Scientist: What is the target, and where does the binder sit?

Colleague: It is an I66 family serine proteinase inhibitor from Streptomyces. A 93-residue minibinder with three helices lies against a site made largely of loops and strands. All structures and outcomes here are computed predictions, not measurements.

Scientist: The target sequence is: MTTAAGTDRRTLLRTGVAGLAALAAGAVLTPSAQAADGDRELPMSPLTLWLRGAPAFVRDGLLFTDLIGDQRPEQWVLTAQPQHGPDTFTIELASRTGAGLVVPEDEGEPVGVRPLIVLPTYPPRFPPNELFRITPVDPGSRAYLVTSALTDGPPRHLARARVEDMSLRPKPVFARTGEAEPVEIRFA

The starting binder is: SEEVRRQLREIFRRFDALYDRLPRALAEFADDPLGRFLAERVSAHMEIMQEAKAAFRAGPSEQDRQILAAASKYLYKLEYIATNGLRQLRRSR

Folding the sequences together gives this model.
């Protein structure tokens, strides 16, 4: 896919007024939302996500990892959302503005990729399953814990499916409770 | 509702204030890959904002809440680039 900029324009046309109807949901107009407070500043450059050495990519609106190197790693962009707390971000497609990672209710389902739901307020407010806390494993590390902002249970961390079927087929990425797995974030 | 449309008018006022200024500022960083990337994202965001503005200007409609949700998201992204994005570019010298 070598037409990312052209694809973005065509996708945007399809998500114009008709796509606006798919988005929802409230707060007060205020001065420009800024991540200038004491929160961690992460680069705004395109990035790739790597889970246990395998790069993440998107298939059929779901997040997978590529074990054999035959898929182009998906590029993402982080947008800080300090109105939702410290170190809190949306993780959005670089190639399709306004779409990004979504944690499903059932932790047995893969992390999804879709247009993000936004409340009809400014600054925007997002459902917690579209928000992630991103903190480095150690100072200066490229390895991060990527944790859903959902608070209605134990923390759920991005994690690649276990390799129990012994295949090299793409493995889904989940948001699971239990021991966190580091995610390597490679900024361009 | 009147409150939704009031918020939309303010959002589009803030968008208009950025419309020329932000692309011009990013053009000063055309030699930086981050600058080129952010310029492309700004162009895409502004196309969506123009579509939302056109829908708003067509008059009150049942779509106004959906227009507000979309316009809020993309104005925030534009303002985030105008502050944090430009700051990161300027720091990299």
């Amino acid at each position: 896919m070598t037409t990312a900029a052209g694809t973005d324009r065509r996708t945007l046309l399809r998500t114009g007024v008709a796509g606006l109807a798919a988005l929802a949901a409230g707060a007060v107009l205020t001065p420009s939302a800024q991540a200038a407070d004491g929160d961690r500043e992460l680069p705004m450059s395109p990035l790739t996500l790597w889970l246990r050495g395998a790069p993440a990519f998107v298939r059929d609106g779901l997040l997978f990892t590529d074990l054999i190197g035959d898929q182009r790693p998906e590029q993402w962009v982080l947008t800080a959302q300090p109105q939702h707390g410290p170190d809190t971000f949306t993780i959005e497609l670089a190639s399709r503005t306004g779409a990004g990672l979504v944690v499903p209710e059932d932790e047995g389902e893969p992390v999804g990729v879709r247009p993000l739901i936004v409340l009809p307020t400014y600054p925007p407010r997002f459902p917690p399953n579209e928000l992630f806390r991103i903190t480095p494993v150690d100072p200066g590390s490229r390895a991060y814990l990527v944790t859903s902002a959902l608070t209605d249970g134990p923390p759920r961390h991005l994690a690649r499916a276990r390799v129990e079927d012994m295949s090299l087929r793409p493995k889904p990425v989940f948001a699971r409770t239990g021991e966190a797995e580091p995610v390597e974030i490679r900024f361009a | 509702s009147e409150e939704v449309r009031r918020q939309l008018r303010e959002i589009f006022r803030r968008f208009d204030a950025l419309y020329d200024r932000l692309p011009r500022a990013l053009a000063e960083f055309a030699d930086d890959p981050l600058g080129r990337f952010l310029a492309e994202r700004v162009s895409a965001h502004m196309e969506i904002m123009q579509e939302a503005k056109a829908a708003f200007r067509a008059g009150p409609s049942e779509q106004d809440r959906q227009i507000l949700a979309a316009a809020s998201k993309y104005l925030y992204k534009l303002e985030y680039i105008a502050t944090n994005g430009l700051r990161q570019l300027r720091r990299s010298r």

How do they meet?

Colleague: Binder helix 3 supplies most of the interface, running from the target loop around Pro120 and Tyr122, past Thr79, to Glu41 and Met44. Helix 1 also touches target Tyr122, while helix 2 reaches target Pro46, Val77 and Thr97.

Scientist: What happens with Gln63→Leu/Gln66→Ala, in binder helix 3?

Colleague: The design is predicted to bind more tightly than the start, and both replacements carry forward. Neither position holds a steady target contact before or after, so direct contacts don't explain it. The pose shifts, and leucine and alanine both suit helices, but any benefit from that is conjecture.

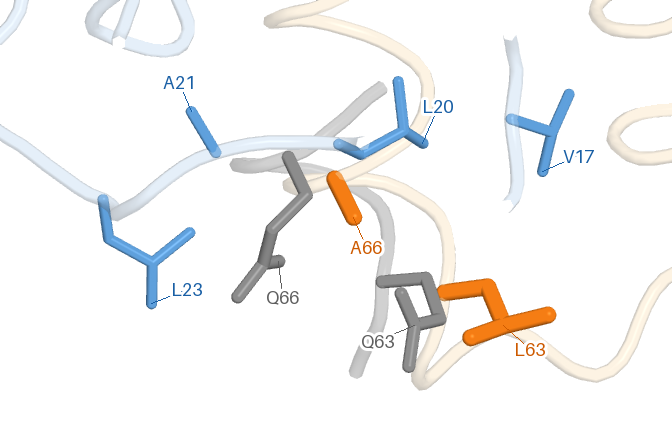
Gln63→Leu/Gln66→Ala, with old side chains in gray, new ones in orange, and target Val17, Leu20, Ala21 and Leu23 in blue. In every panel, a dashed line is a polar contact in that particular model; the discussion ignores those that don't recur across predictions.

Scientist: On that background, how does Arg14→Asn/Tyr80→Trp fare?

Colleague: It ranks far worse and is dropped. In helix 1, Asn14 loses arginine's contact with target Tyr122. In helix 3, Trp80 still meets target Met44 and Ala80 and finds new neighbors, but gives up Thr79 and the hydrogen bond to the Ala80 backbone. Asparagine may be too short, or tryptophan a poor substitute for a smaller, hydroxyl-bearing ring; the pair can't separate these.

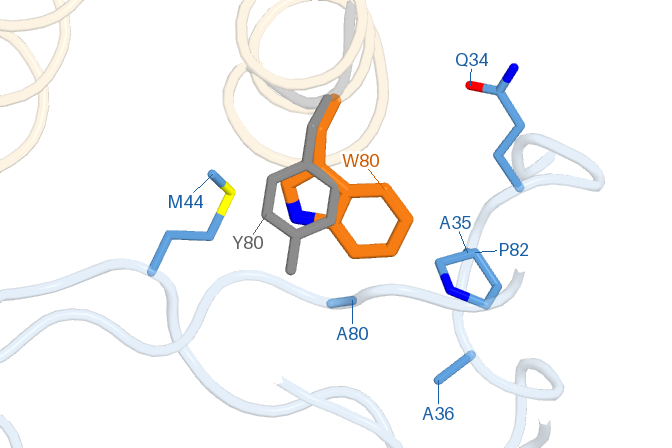
Tyr80→Trp, with the old binder overlaid on the new pose, near target Gln34, Ala35, Met44, Ala80 and Pro82.

Scientist: And Arg65→Tyr/Tyr76→Gln, both in helix 3?

Colleague: Predicted affinity is about the same, so neither is kept. Tyr65 preserves the contact with target Pro120 and adds Leu23. Gln76 still touches target Pro124 but has fewer packing partners, and hydrogen-bonds to Gln81 instead of the Ala80 backbone. Gains and losses may cancel.

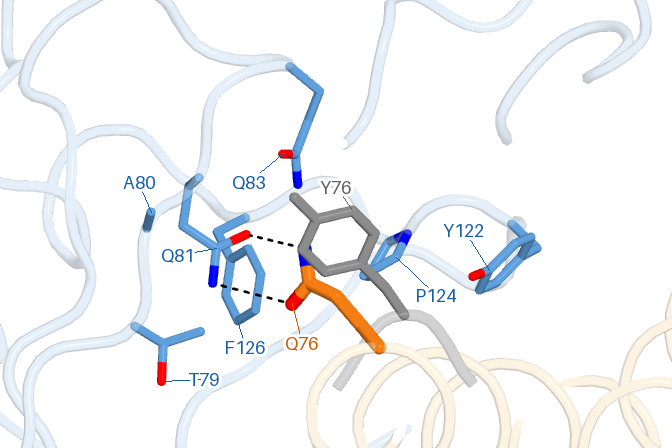
Tyr76→Gln among target Thr79, Ala80, Gln81, Tyr122 and Pro124.

Scientist: What about Glu47→Tyr/Lys77→Ala?

Colleague: It ranks about level with the best design so far, which stays. Position 47, in helix 2, has no lasting target contact either way. Ala77, in helix 3, loses the salt bridge to target Glu92, but binder Lys73 forms one in the shifted pose, which plausibly compensates.

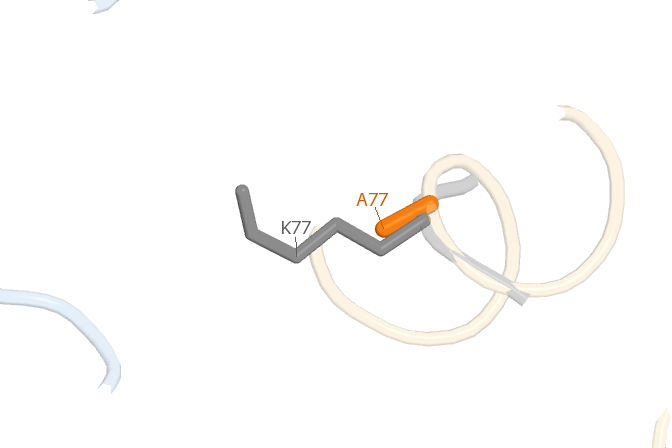
Lys77→Ala, with the old binder overlaid on the new pose and no target residue close enough to draw.

Scientist: How does Glu47→Asp/Arg65→Val do?

Colleague: It performs much the same in silico and isn't adopted. Asp47 remains off the interface, and Val65 rests against target Pro120 as arginine did. Proline offers a nonpolar ring, so this contact probably needs no positive charge.

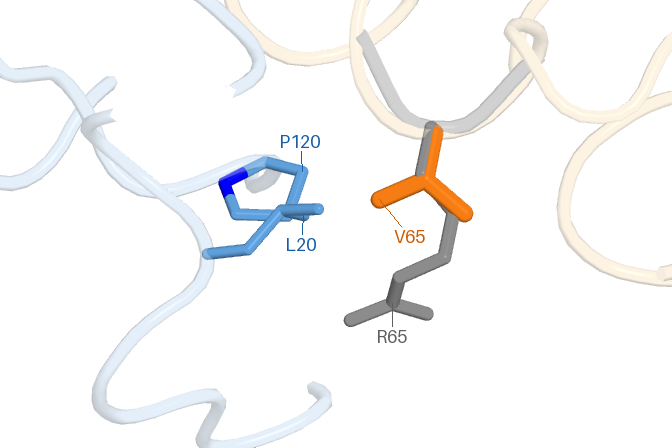
Arg65→Val, with the old binder overlaid on the new pose, beside target Leu20 and Pro120.

Scientist: And Glu47→Asp/Arg65→Gln?

Colleague: That one is predicted to bind more weakly than the best design so far, and is set aside. Gln65 only grazes target Pro120. The valine design also has Asp47, so the difference between them traces to position 65. I infer that a polar amide covers the proline less well than valine or arginine's long hydrocarbon stem.

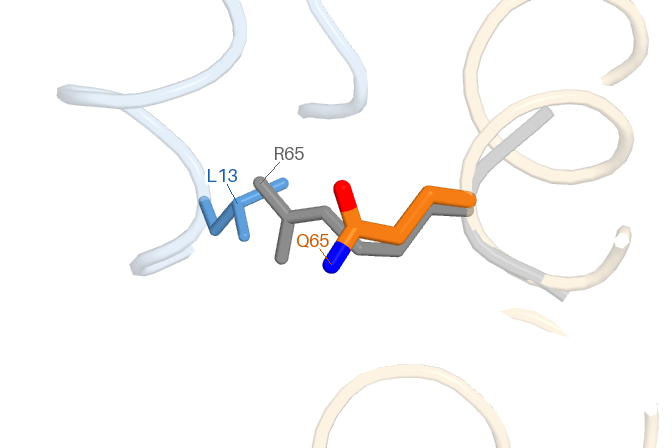
Arg65→Gln, with the old binder overlaid on the new pose, and target Leu13.

Scientist: What comes of Tyr76→Phe/Lys77→Trp?

Colleague: It underperforms in silico, so both are discarded. Phe76 keeps target Pro124 but, without a hydroxyl, loses the bond to the Ala80 backbone. Trp77 leans on target Thr79 instead of pairing with Glu92. Earlier designs tolerate each of those losses separately, so the cost may come from losing both, or from accommodating tryptophan's bulk.

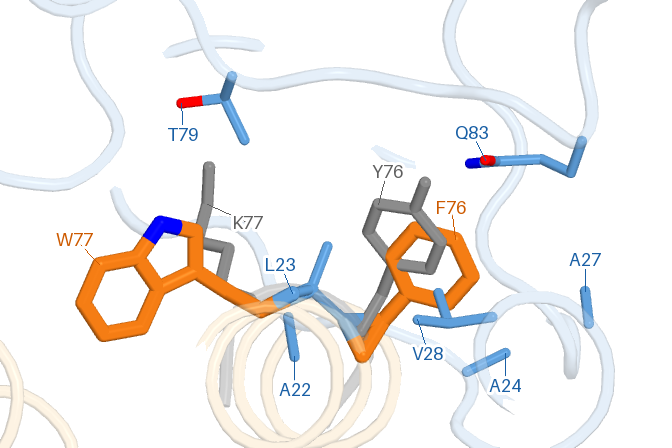
Tyr76→Phe/Lys77→Trp with target Leu23, Ala27, Val28, Thr79 and Gln83.

Scientist: How about Arg14→Ala/Leu75→Lys?

Colleague: Predicted affinity is lower, and the pair isn't kept. Both original side chains lie against target Tyr122. Ala14 no longer reaches it, while Lys75, in helix 3, maintains contact and adds a hydrogen bond. Both designs lacking Arg14 fall back, suggesting that it helps enclose this ring, though neither isolates it.

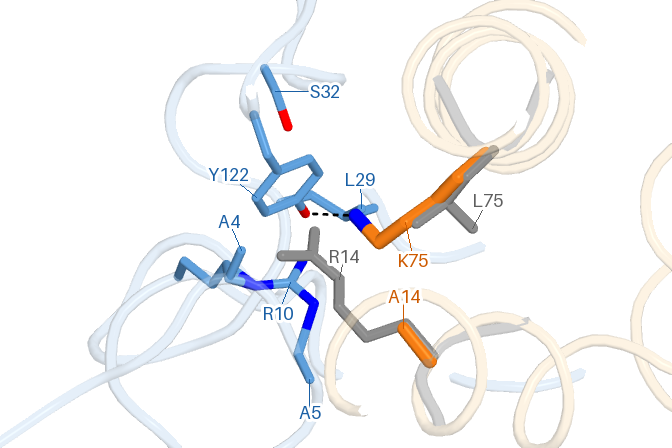
Arg14→Ala/Leu75→Lys, with the old binder overlaid on the new pose, near target Leu29, Ser32 and Tyr122.

Scientist: What does Glu47→Arg/Asn84→Ser do?

Colleague: It ranks better and becomes the best design so far. Arg47 has no steady target partner, and Ser84, in helix 3, only brushes the target around Met44, much like asparagine. In the shifted pose, binder Tyr76 gains target Tyr122 and binder Lys77 hydrogen-bonds to target Thr79. The benefit may therefore be indirect, and can't be assigned to either replacement.

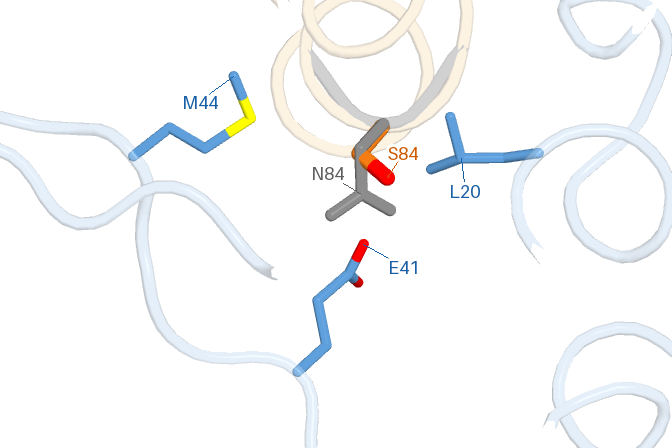
Asn84→Ser, with the old binder overlaid on the new pose, near target Leu20, Glu41 and Met44.

Scientist: With those carried forward, what about Met49→Ser/Lys73→Arg?

Colleague: Predicted affinity hardly moves, and neither is retained. Position 49, in helix 2, stays out of contact. Arg73, in helix 3, reproduces lysine's hydrogen bond to the target Leu116 backbone and its contact with Val118. One long, positive side chain apparently stands in for another.

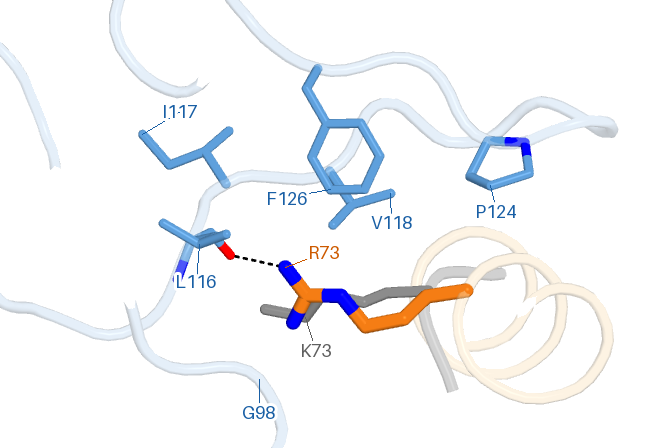
Lys73→Arg among target Gly98, Leu116, Val118 and Phe126.

Scientist: And His45→Tyr/Ser72→Asp?

Colleague: The design is predicted to bind far more weakly and is dropped. Tyr45, in helix 2, touches target Thr97 without histidine's hydrogen bond. Asp72, in helix 3, meets target Tyr122 and Pro124 but loses serine's bond to the Thr121 backbone, and binder Arg65 and Leu68 leave target Pro120. A carboxylate can't donate a hydrogen bond and is costly to bury, so it may unsettle this loop contact, though Tyr45 could contribute.

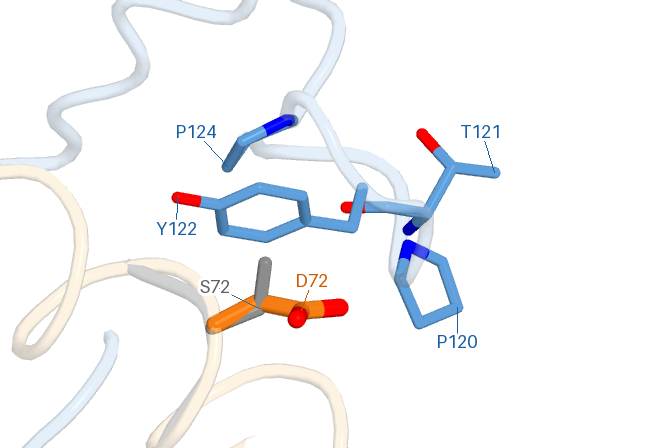
Ser72→Asp, with the old binder overlaid on the new pose, beside target Pro120, Thr121, Tyr122 and Pro124.

Scientist: Where does Ile11→Trp/Ile48→Gln land?

Colleague: It ranks about equal, leaving the best design so far in place. Trp11, in helix 1, keeps target Tyr122 and extends to Thr121, while Gln48, in helix 2, loses a faint touch on target Thr97. Losses elsewhere, including binder His45's hydrogen bond, may offset the larger ring's reach.

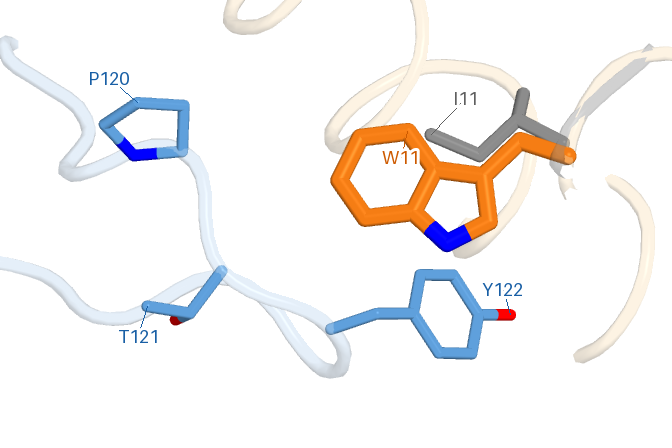
Ile11→Trp, with the old binder overlaid on the new pose, beside target Pro120, Thr121 and Tyr122.

Scientist: What about Arg9→Gln/Gln50→Phe, in helices 1 and 2?

Colleague: There is no real change in predicted affinity, so neither carries forward. These positions don't consistently engage the target with either side chain, which probably explains their tolerance.

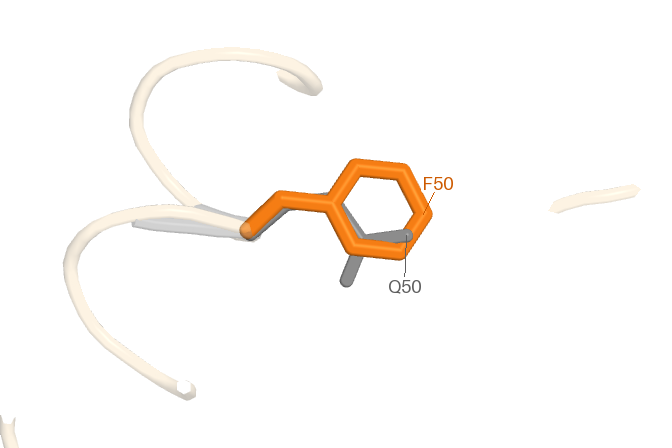
Gln50→Phe, with the old binder overlaid on the new pose and no target residue near enough to show.

Scientist: How does Ala69→Met/Lys77→His compare?

Colleague: It roughly ties in silico and isn't adopted. Met69, in helix 3, touches the same target Val118 and Pro120 as alanine. His77 replaces the salt bridge to target Glu92 with a hydrogen bond and stays against Thr79. As with Ala77, lysine seems dispensable here, perhaps because binder Arg41 now pairs with that glutamate.

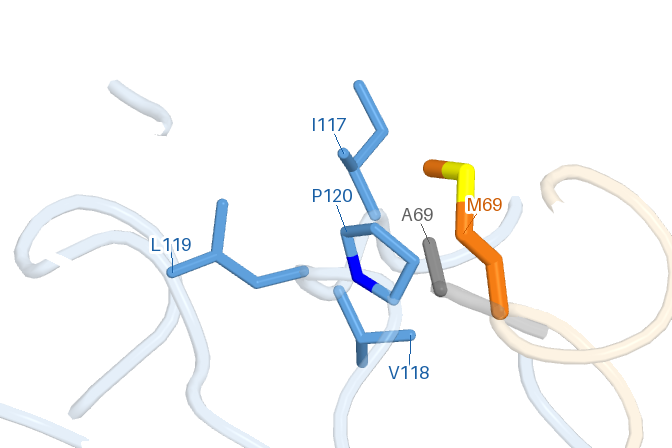
Ala69→Met beside target Ile117, Val118, Leu119 and Pro120.

Scientist: And Phe15→Met/Arg65→Ile?

Colleague: The ranking is essentially unchanged, and the best design so far stands. Position 15, in helix 1, has no steady target contact in either form. Ile65 retains target Pro120, consistent with valine and tyrosine: nonpolar surface seems sufficient there.

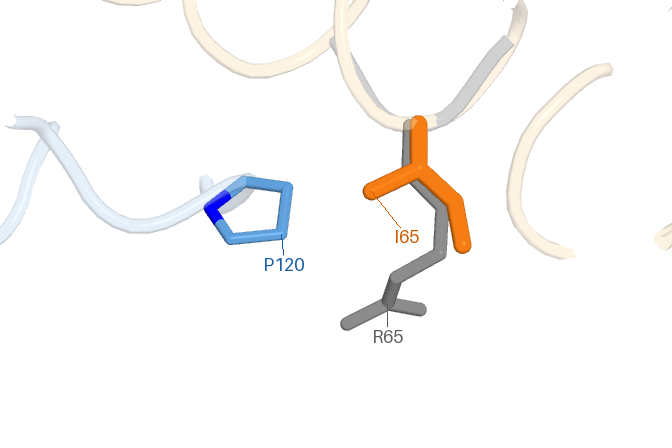
Arg65→Ile next to target Pro120.

Scientist: What happens with Leu68→Phe/Lys73→Phe, in helix 3?

Colleague: It outperforms the best design so far in silico, and both are kept. Phe68 retains target Pro120 and Thr121 and adds Ala27. Phe73 gives up the hydrogen bond to the target Leu116 backbone, keeps Val118, and gains Val17, Gly98 and Phe126. Aromatic rings plausibly fill these largely nonpolar surroundings better, though neither is tested alone. The pose also shifts: binder Gln7 bonds to the backbone of target Ala27 and Leu29, while binder Arg41 and His45 lose hydrogen bonds and Arg65 leaves target Pro120.

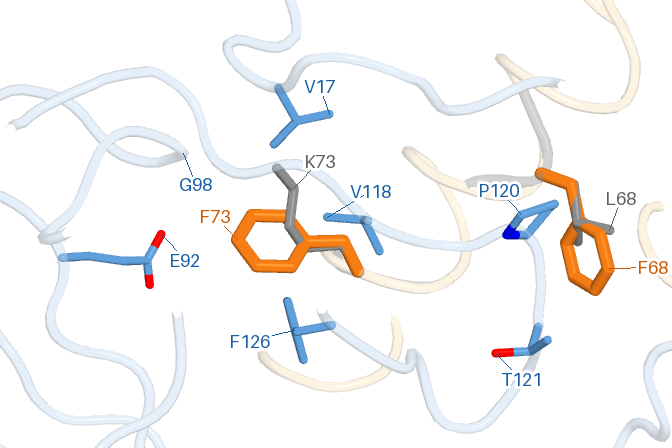
Leu68→Phe/Lys73→Phe, with the old binder overlaid on the new pose, among target Val17, Gly98, Val118, Pro120, Thr121 and Phe126.

Scientist: From there, how does Glu3→Asp/Arg87→Leu fare?

Colleague: It is predicted to bind about as tightly, and isn't kept. Asp3, in helix 1, loses a marginal touch on target Ala27, and Leu87, in helix 3, loses the salt bridge to target Glu41. That bridge may add little, or new contacts from binder Ile11 and Phe68 to target Tyr122 may compensate.

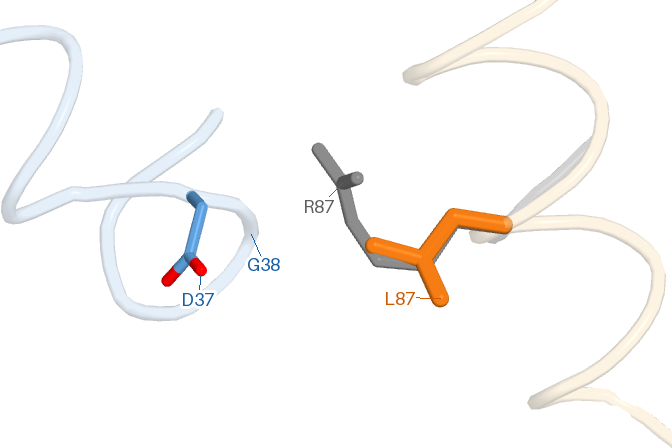
Arg87→Leu, with the old binder overlaid on the new pose, near target Asp37 and Gly38.

Scientist: Which design is best overall?

Colleague: The one carrying Glu47→Arg/Gln63→Leu/Gln66→Ala/Leu68→Phe/Lys73→Phe/Asn84→Ser. It ranks far better than the start, with a confidently predicted interface. In this pose Leu63, initially without a partner, lies against target Asp8 and Leu12.

Its sequence is: SEEVRRQLREIFRRFDALYDRLPRALAEFADDPLGRFLAERVSAHMRIMQEAKAAFRAGPSELDRAIFAAASFYLYKLEYIATSGLRQLRRSR

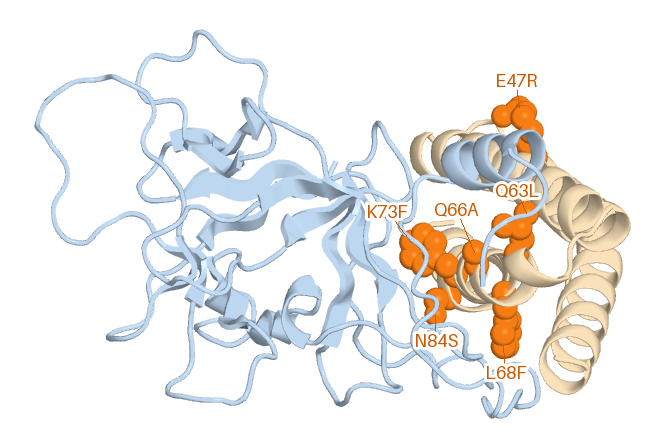
The whole final complex, with the target pale blue, the binder pale orange and side chains that differ from the start as orange spheres.

Scientist: So what does this target want from a binder?

Colleague: The predictions favor a largely nonpolar helix 3 face with a few well-placed polar groups. Binder Phe68 and Phe73, favored as a pair, cover target Pro120, Val118 and Phe126. Small, neutral Ser72 bonds to the target Thr121 backbone, and binder Arg14 and Leu75 flank target Tyr122. Binder Tyr76 and Tyr80 lie over target Thr79, although glutamine appears tolerated at 76. Binder Phe37, Tyr74 and Gln88 also carry contacts, but their alternatives are untested.

There is latitude at binder position 77, which accepts lysine, alanine or histidine, and at 65, which accepts arginine or a hydrophobic side chain while facing target Pro120. The predictions disfavor glutamine at 65. They also argue against shortening Arg14, and against Tyr45 with Asp72, Phe76 with Trp77, Lys75 and Trp80, with the caution that each of those warnings rests on paired replacements.